User: The target is bacterial ribosome hibernation promoting factor.

Target sequence: MQISVTFRHIEPSEALKNYITDRLKKFKRYLDGPVEAHVVLGLEKFRHLADVTINSNGRIIKGREENTDMYAAIDLVMDKIDMQLKRVRDKLRDKGDRSRPAAAIPPAEGPPAPQVRRRRVEVPAFQVNDAVELLQKGGQEVLVFTDVATGGLKVLYRRQDGALQLVEPDLG

Starting minibinder: GFKRDIYDFDPGDLLFEVASFLGKKFEGYDVELLDEDVNIKIFLAKRDGAIFLFVVAKLGDFYRVTVILLKPPPNQ

Co-folded model of the target and the binder:
Amino acid sequence: MQISVTFRHIEPSEALKNYITDRLKKFKRYLDGPVEAHVVLGLEKFRHLADVTINSNGRIIKGREENTDMYAAIDLVMDKIDMQLKRVRDKLRDKGDRSRPAAAIPPAEGPPAPQVRRRRVEVPAFQVNDAVELLQKGGQEVLVFTDVATGGLKVLYRRQDGALQLVEPDLG
Amino acid sequence: GFKRDIYDFDPGDLLFEVASFLGKKFEGYDVELLDEDVNIKIFLAKRDGAIFLFVVAKLGDFYRVTVILLKPPPNQ
Repeated sequence: MQISVTFRHIEPSEALKNYITDRLKKFKRYLDGPVEAHVVLGLEKFRHLADVTINSNGRIIKGREENTDMYAAIDLVMDKIDMQLKRVRDKLRDKGDRSRPAAAIPPAEGPPAPQVRRRRVEVPAFQVNDAVELLQKGGQEVLVFTDVATGGLKVLYRRQDGALQLVEPDLG
Repeated sequence: GFKRDIYDFDPGDLLFEVASFLGKKFEGYDVELLDEDVNIKIFLAKRDGAIFLFVVAKLGDFYRVTVILLKPPPNQ
């Protein structure tokens, strides 16, 4: 898999690049043949853009999300792409196996009910100092992450008075 | 690692409306406030041994709720 990450109007971040790369590598399990992925991460005022294009063996899978939080934009776009990749994989299996018009499983082609879809995405892993750096450099106000030193979940945010606050839930 | 569910509310939705949505969706949970500031509330919600972390943050003109399962219910 060839991966290209472009940062537009934001300072490049190794943490963001590593996070995107790790998420994209997991998609390789759903794909056969050569894969190219192009990622554009952008910031315009308070809007963070994550735009991902995957070219898998001539098939184009795209996702675009905008958010006030770059990690949320990335997580949402990666979930969109995951759903698209699973849908494409299922169609390819059906096409390769179909010799009769009457399939055992009818296609789910009706209009989808307007549903609140739950977006499940991984919480990123950082050292606390890296999380502090991300908060100070970016336009992000809140970071939820796993501390690589302890394995524990932590929340880092900027208080109204400008101080940084780290919250460490105690599961007792 | 941990996984998170993200809910973004429309601009102009009030904190009361966010709280109403959460109260309906997580009815019956024991709630423990961990921390708060003007634009953020962080709390635990517990039921039957399961523990969720909630981060409710105002990001510019809208609210985001992030929900993380920290501890699943025990397997009996």

All structures and binding changes here are computed by a model, not measured. What does the binder mutation K3I do?

Model: K3I is predicted to be neutral, so the starting design remains the reference. The binder's Lys3 forms a salt bridge with target Glu122. Isoleucine gives that up but lies against target Arg120, Val121 and Glu122, which may compensate.

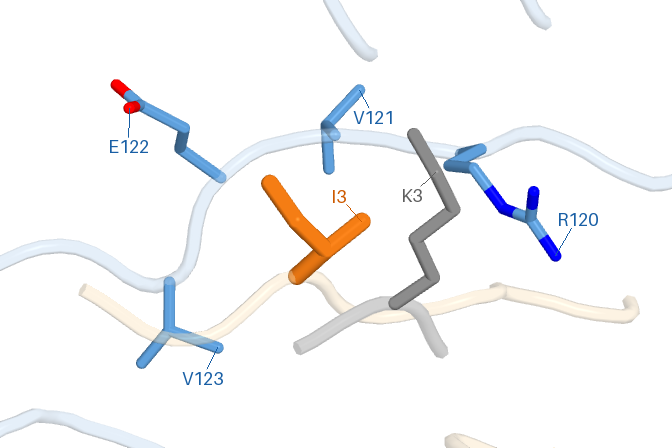
K3I beside target Arg120 to Val123, with the old side chain gray, the new one orange and target residues blue. Dashes in these pictures mark polar contacts in a single prediction; some don't hold up in repeat predictions, and the text doesn't count them.

User: What about R4A, next along the first strand?

Model: R4A is predicted to be beneficial and becomes the reference. Alanine loses arginine's packing against target Val121 and Val123 but keeps the backbone hydrogen bond to Val121. The pose shifts: binder Ile6 meets target Arg119 and Val121, and binder Asp8 forms a salt bridge with Arg119. The gain may come from this repositioning.

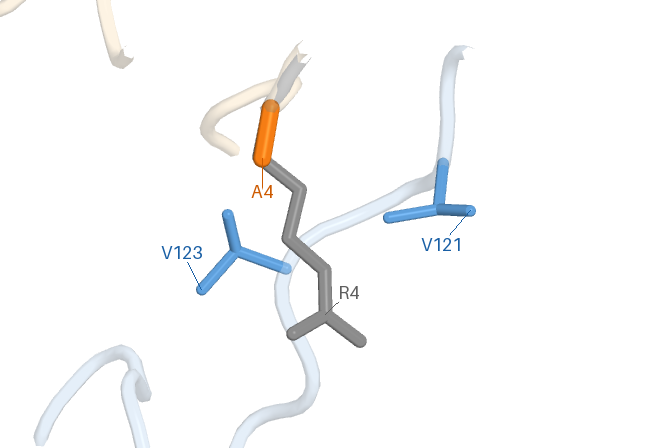
R4A near target Val121 and Val123, with the old binder laid onto the new pose.

User: And K3A on that background?

Model: K3A is predicted to be tolerated, leaving the reference unchanged. Alanine only grazes the target strand, while binder Asp5 gains contact with target Arg120. Both replacements of Lys3 suggest its salt bridge is dispensable.

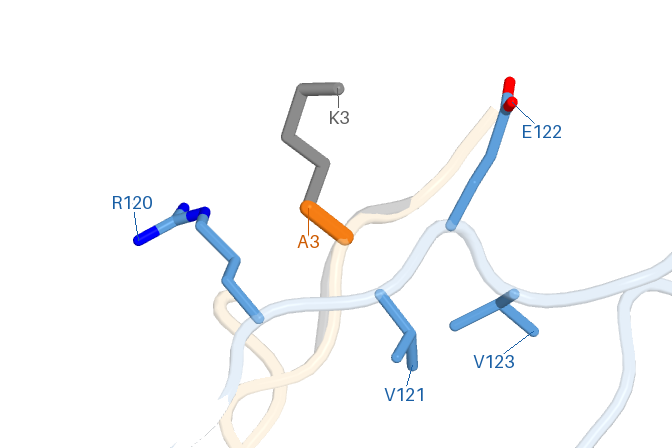
K3A alongside target Arg120 to Val123.

User: How does L70I fare?

Model: Its predicted effect is neutral, and it is not kept. In the binder's fifth strand, Leu70 touches target Leu153, Pro169 and Leu171. Isoleucine retains only Leu171, a loss perhaps offset by binder Ile68 reaching target Val123.

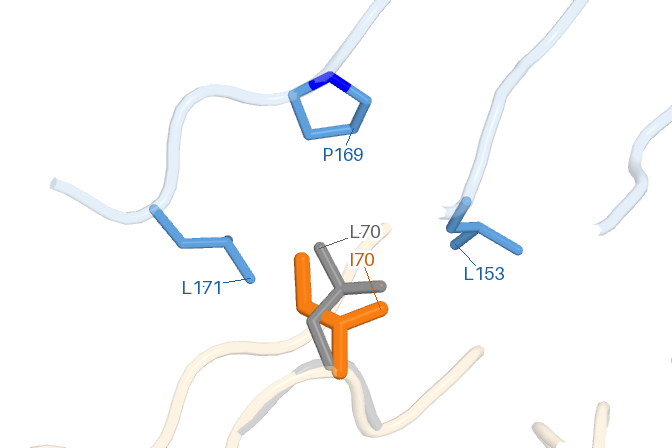
L70I with target Leu153, Pro169 and Leu171.

User: What happens with F16Y in the binder's helix?

Model: F16Y is predicted to be neutral, so phenylalanine stays. Either ring sits against target Ile10, Leu16, Met70 and Tyr71, a largely hydrophobic patch where the hydroxyl seems to add little.

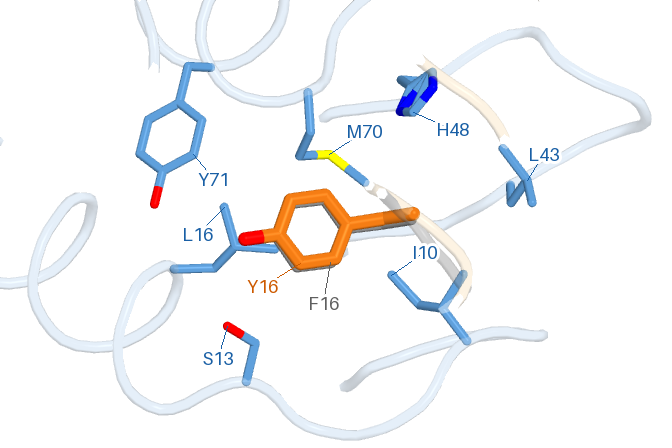
F16Y among target residues including Ile10, Leu16, Met70 and Tyr71.

User: And F54I in the fourth strand?

Model: This variant is predicted to be advantageous, and F54I joins R4A in the reference. Binder Phe54 has no consistent target contact, whereas isoleucine rests against target Phe46. A smaller, branched side chain suits a strand and may fit that ring better.

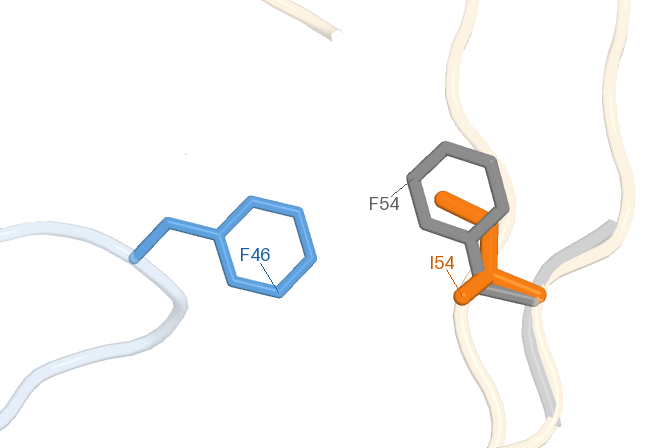
F54I next to target Phe46.

User: What does L22K do?

Model: The predicted effect is negative, so leucine stays. Binder Leu22 reaches from the helix to target Phe46, and lysine holds no lasting contact. Binder Leu14 also loses target Glu11 and Ser13, and binder Leu15 loses its backbone hydrogen bond to Glu11. A charge at this hydrophobic contact may unseat the helix.

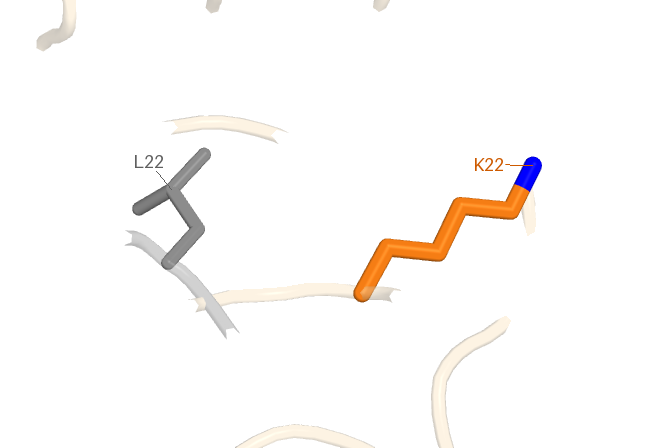
L22K with the old binder laid onto the new pose and no target residue near enough to draw.

User: Back at position 4, what about A4Y?

Model: A4Y is predicted to be deleterious, and alanine is retained. Tyrosine keeps the backbone bond and adds packing against target Val121, Val123 and Pro124. Binder Lys3 loses its salt bridge, while binder Lys58 gains one to target Glu11. Since both arginine and tyrosine trail alanine, bulk here may hinder how the strand settles.

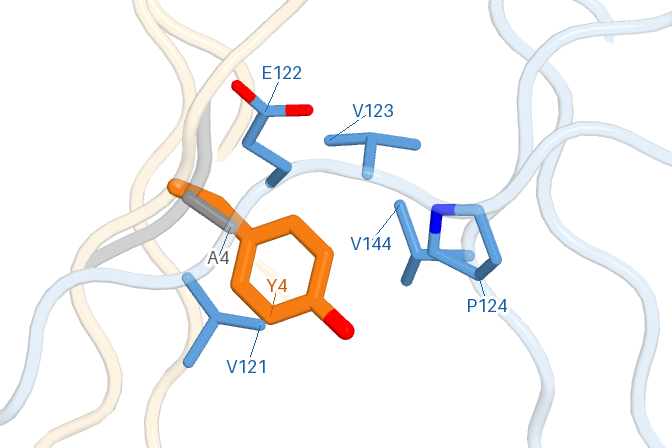
A4Y with target Val121 to Pro124 and Val144.

User: How about I68V?

Model: I68V is predicted to be tolerated but is not carried forward. Both side chains reach target Leu153 from the fifth strand, so the extra methyl group appears unnecessary.

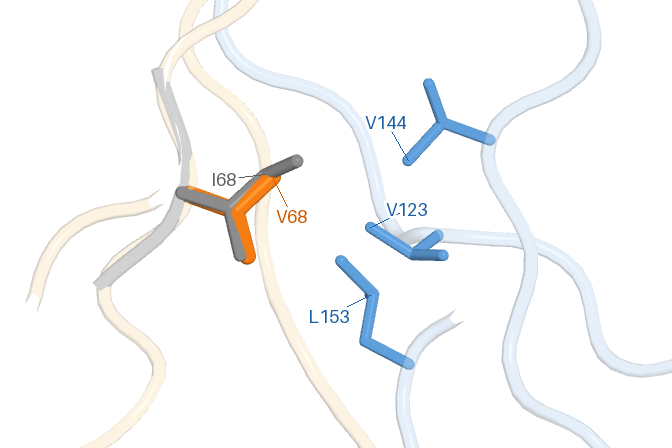
I68V near target Val123, Val144 and Leu153.

User: And D13T, in the loop before the helix?

Model: The predicted effect is positive, and the reference now includes D13T. Aspartate only brushes target Pro114, while threonine packs against it. Binder Asp10 gains packing and a backbone hydrogen bond with target Gln115, and binder Ile68 meets target Val123. An uncharged residue beside the proline may let the strand pairing extend.

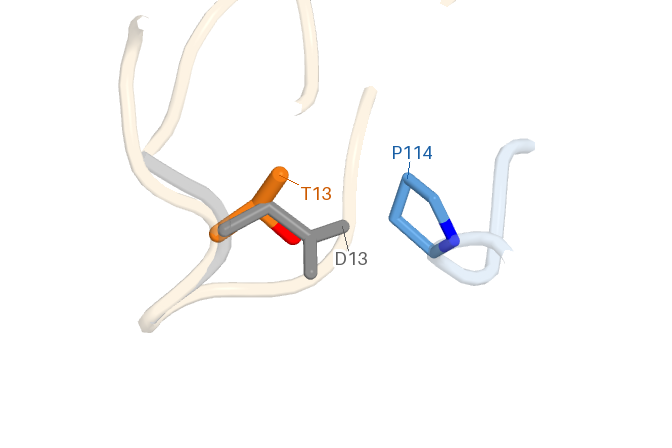
D13T beside target Pro114.

User: What does E32Y do in the second strand?

Model: E32Y is predicted to be strongly damaging and is dropped. Glutamate lies at the edge of contact with target Lys45, whereas tyrosine engages target His9. Binder Leu14 and Leu15 lose their contacts around target Glu11, although new ones form with target Thr68, Arg47 and Phe46. The ring may push this region into a poorer arrangement.

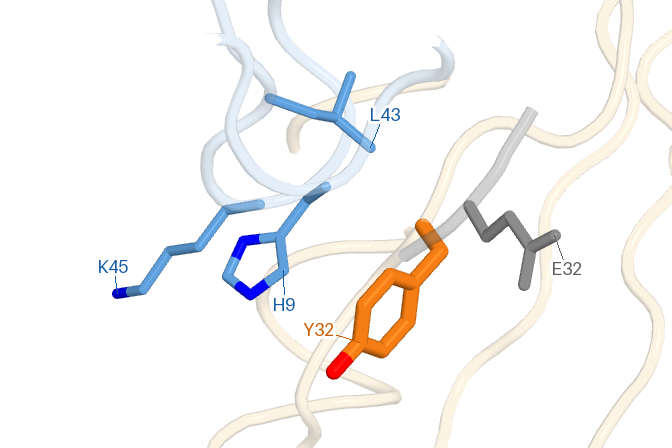
E32Y with target His9, Leu43 and Lys45.

User: And E36Y, further along that strand?

Model: It is predicted to be deleterious, so the reference stands. Both residues scarcely reach target Tyr157 and Arg159, and binder Val55 gains contact with target Val155. These contacts do not explain the result.

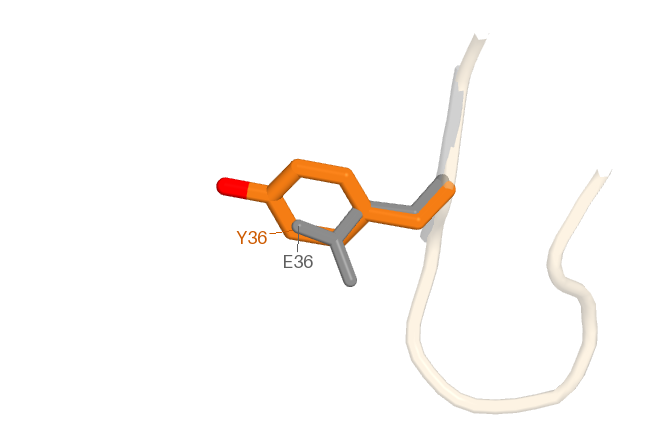
E36Y, with no target residue close enough to show.

User: What about Y63H?

Model: The predicted effect is negative, and tyrosine stays. In the fifth strand, binder Tyr63 hydrogen-bonds to target Glu11. The shorter histidine hardly reaches that carboxylate, which probably accounts for the cost.

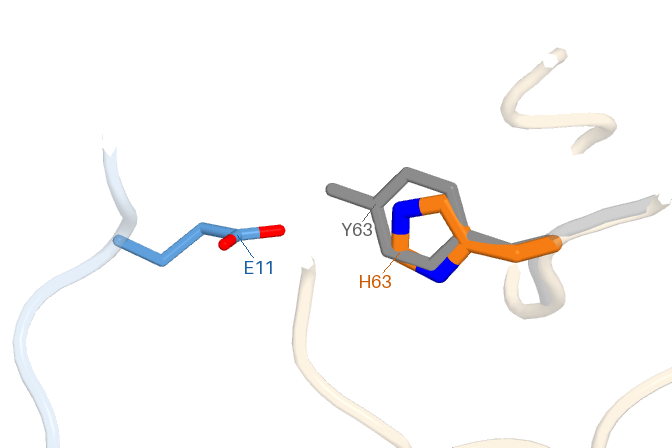
Y63H near target Glu11.

User: Returning to position 32, how does E32D fare?

Model: E32D is predicted to be neutral and is not adopted. Aspartate turns a marginal contact with target Lys45 into a salt bridge. Such pairs can yield little, because both charges must shed some water.

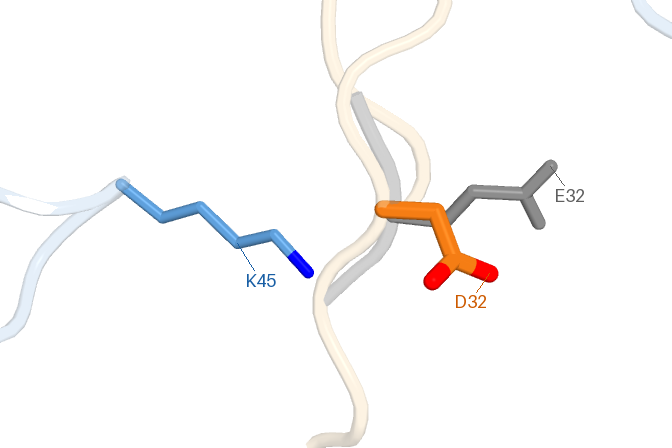
E32D beside target Lys45.

User: And D5I in the first strand?

Model: The mutation is predicted to be tolerated, without displacing the reference. Binder Asp5 forms salt bridges with target Arg118 and Arg120, while isoleucine lies against Arg118. That packing and isoleucine's preference for strands may balance the lost charges.

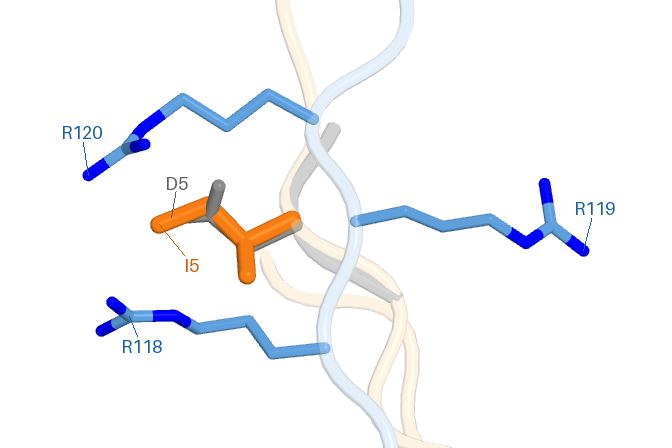
D5I with target Arg118, Arg119 and Arg120.

User: What does S20E do in the helix?

Model: S20E is predicted to be damaging, so serine remains. Binder Ser20 hydrogen-bonds to target Asp69, but glutamate finds no stable partner. The contacts of binder Leu14 and Leu15 around target Glu11 vanish as others form with target Thr68 and Phe46. Repulsion from Asp69, or added length, may displace the helix.

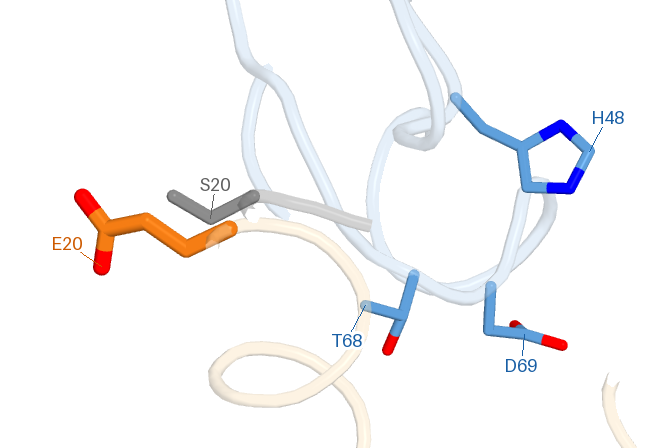
S20E near target His48, Thr68 and Asp69.

User: How about I40F in the third strand?

Model: Its predicted effect is neutral, and the reference holds. Phenylalanine keeps isoleucine's contacts with target Val142 and Tyr157 and adds Glu141. The site seems to have room for a ring without rewarding it.

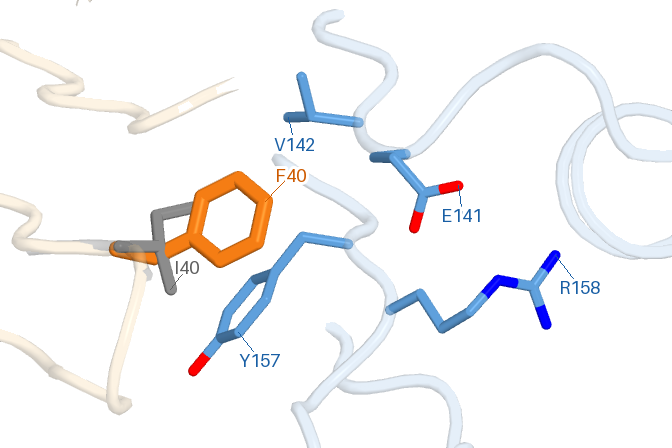
I40F with target Glu141, Val142, Tyr157 and Arg158.

User: And L44S?

Model: L44S is predicted to be neutral and is not kept. Binder Leu44, also in the third strand, only skims target Pro169, and serine makes no persistent contact. Binder Leu34 and Ile68 lose target Pro169 and Val123 respectively, apparently at little cost.

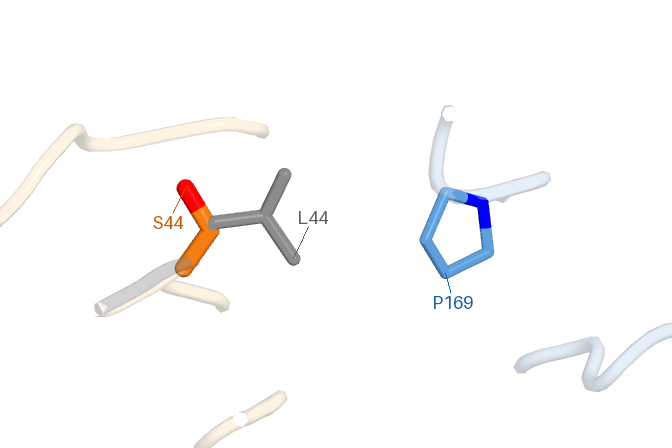
L44S near target Pro169.

User: Which design is best overall, and what does this target want from a binder?

Model: The variant carrying R4A, D13T and F54I is best, with a confidently modelled interface and far better predicted binding than the start.

Final sequence: GFKADIYDFDPGTLLFEVASFLGKKFEGYDVELLDEDVNIKIFLAKRDGAIFLIVVAKLGDFYRVTVILLKPPPNQ

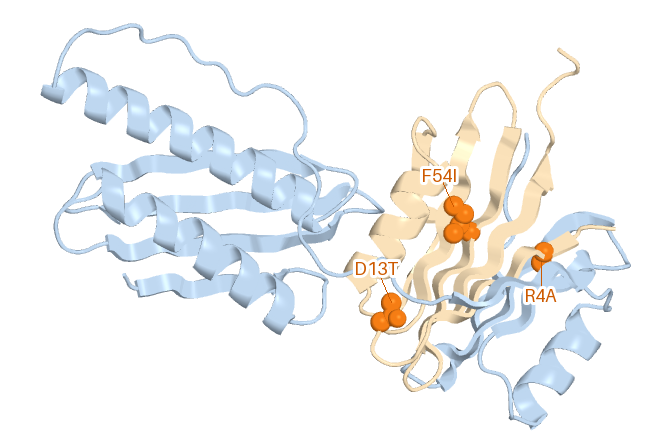
The final complex, with the target pale blue, the binder pale orange and the side chains changed by R4A, D13T and F54I as orange spheres.

The predictions favor backbone pairing of binder residues 2 to 10 with the target stretch from Gln115 to Val123. They prefer a small residue at binder position 4 and threonine over aspartate at 13, while the salt bridges at 3 and 5 are individually replaceable.

They also favor hydrophobic side chains at binder positions 22 and 54 against target Phe46, with isoleucine preferred to phenylalanine at 54. Either aromatic ring tried at binder position 16 suits the patch around target Met70. Binder Ile40, Ile42, Leu53, Ile68 and Leu70 cover the target surface around Leu153, Tyr157 and Pro169, and hydrophobic swaps at 40, 68 and 70 are tolerated.

The polar contacts that appear worth keeping are binder Ser20 with target Asp69, and binder Tyr63 and the Leu15 backbone with target Glu11. In the binder, the predictions disfavor glutamate at 20, lysine at 22, histidine at 63, and tyrosine at 4, 36 and especially 32.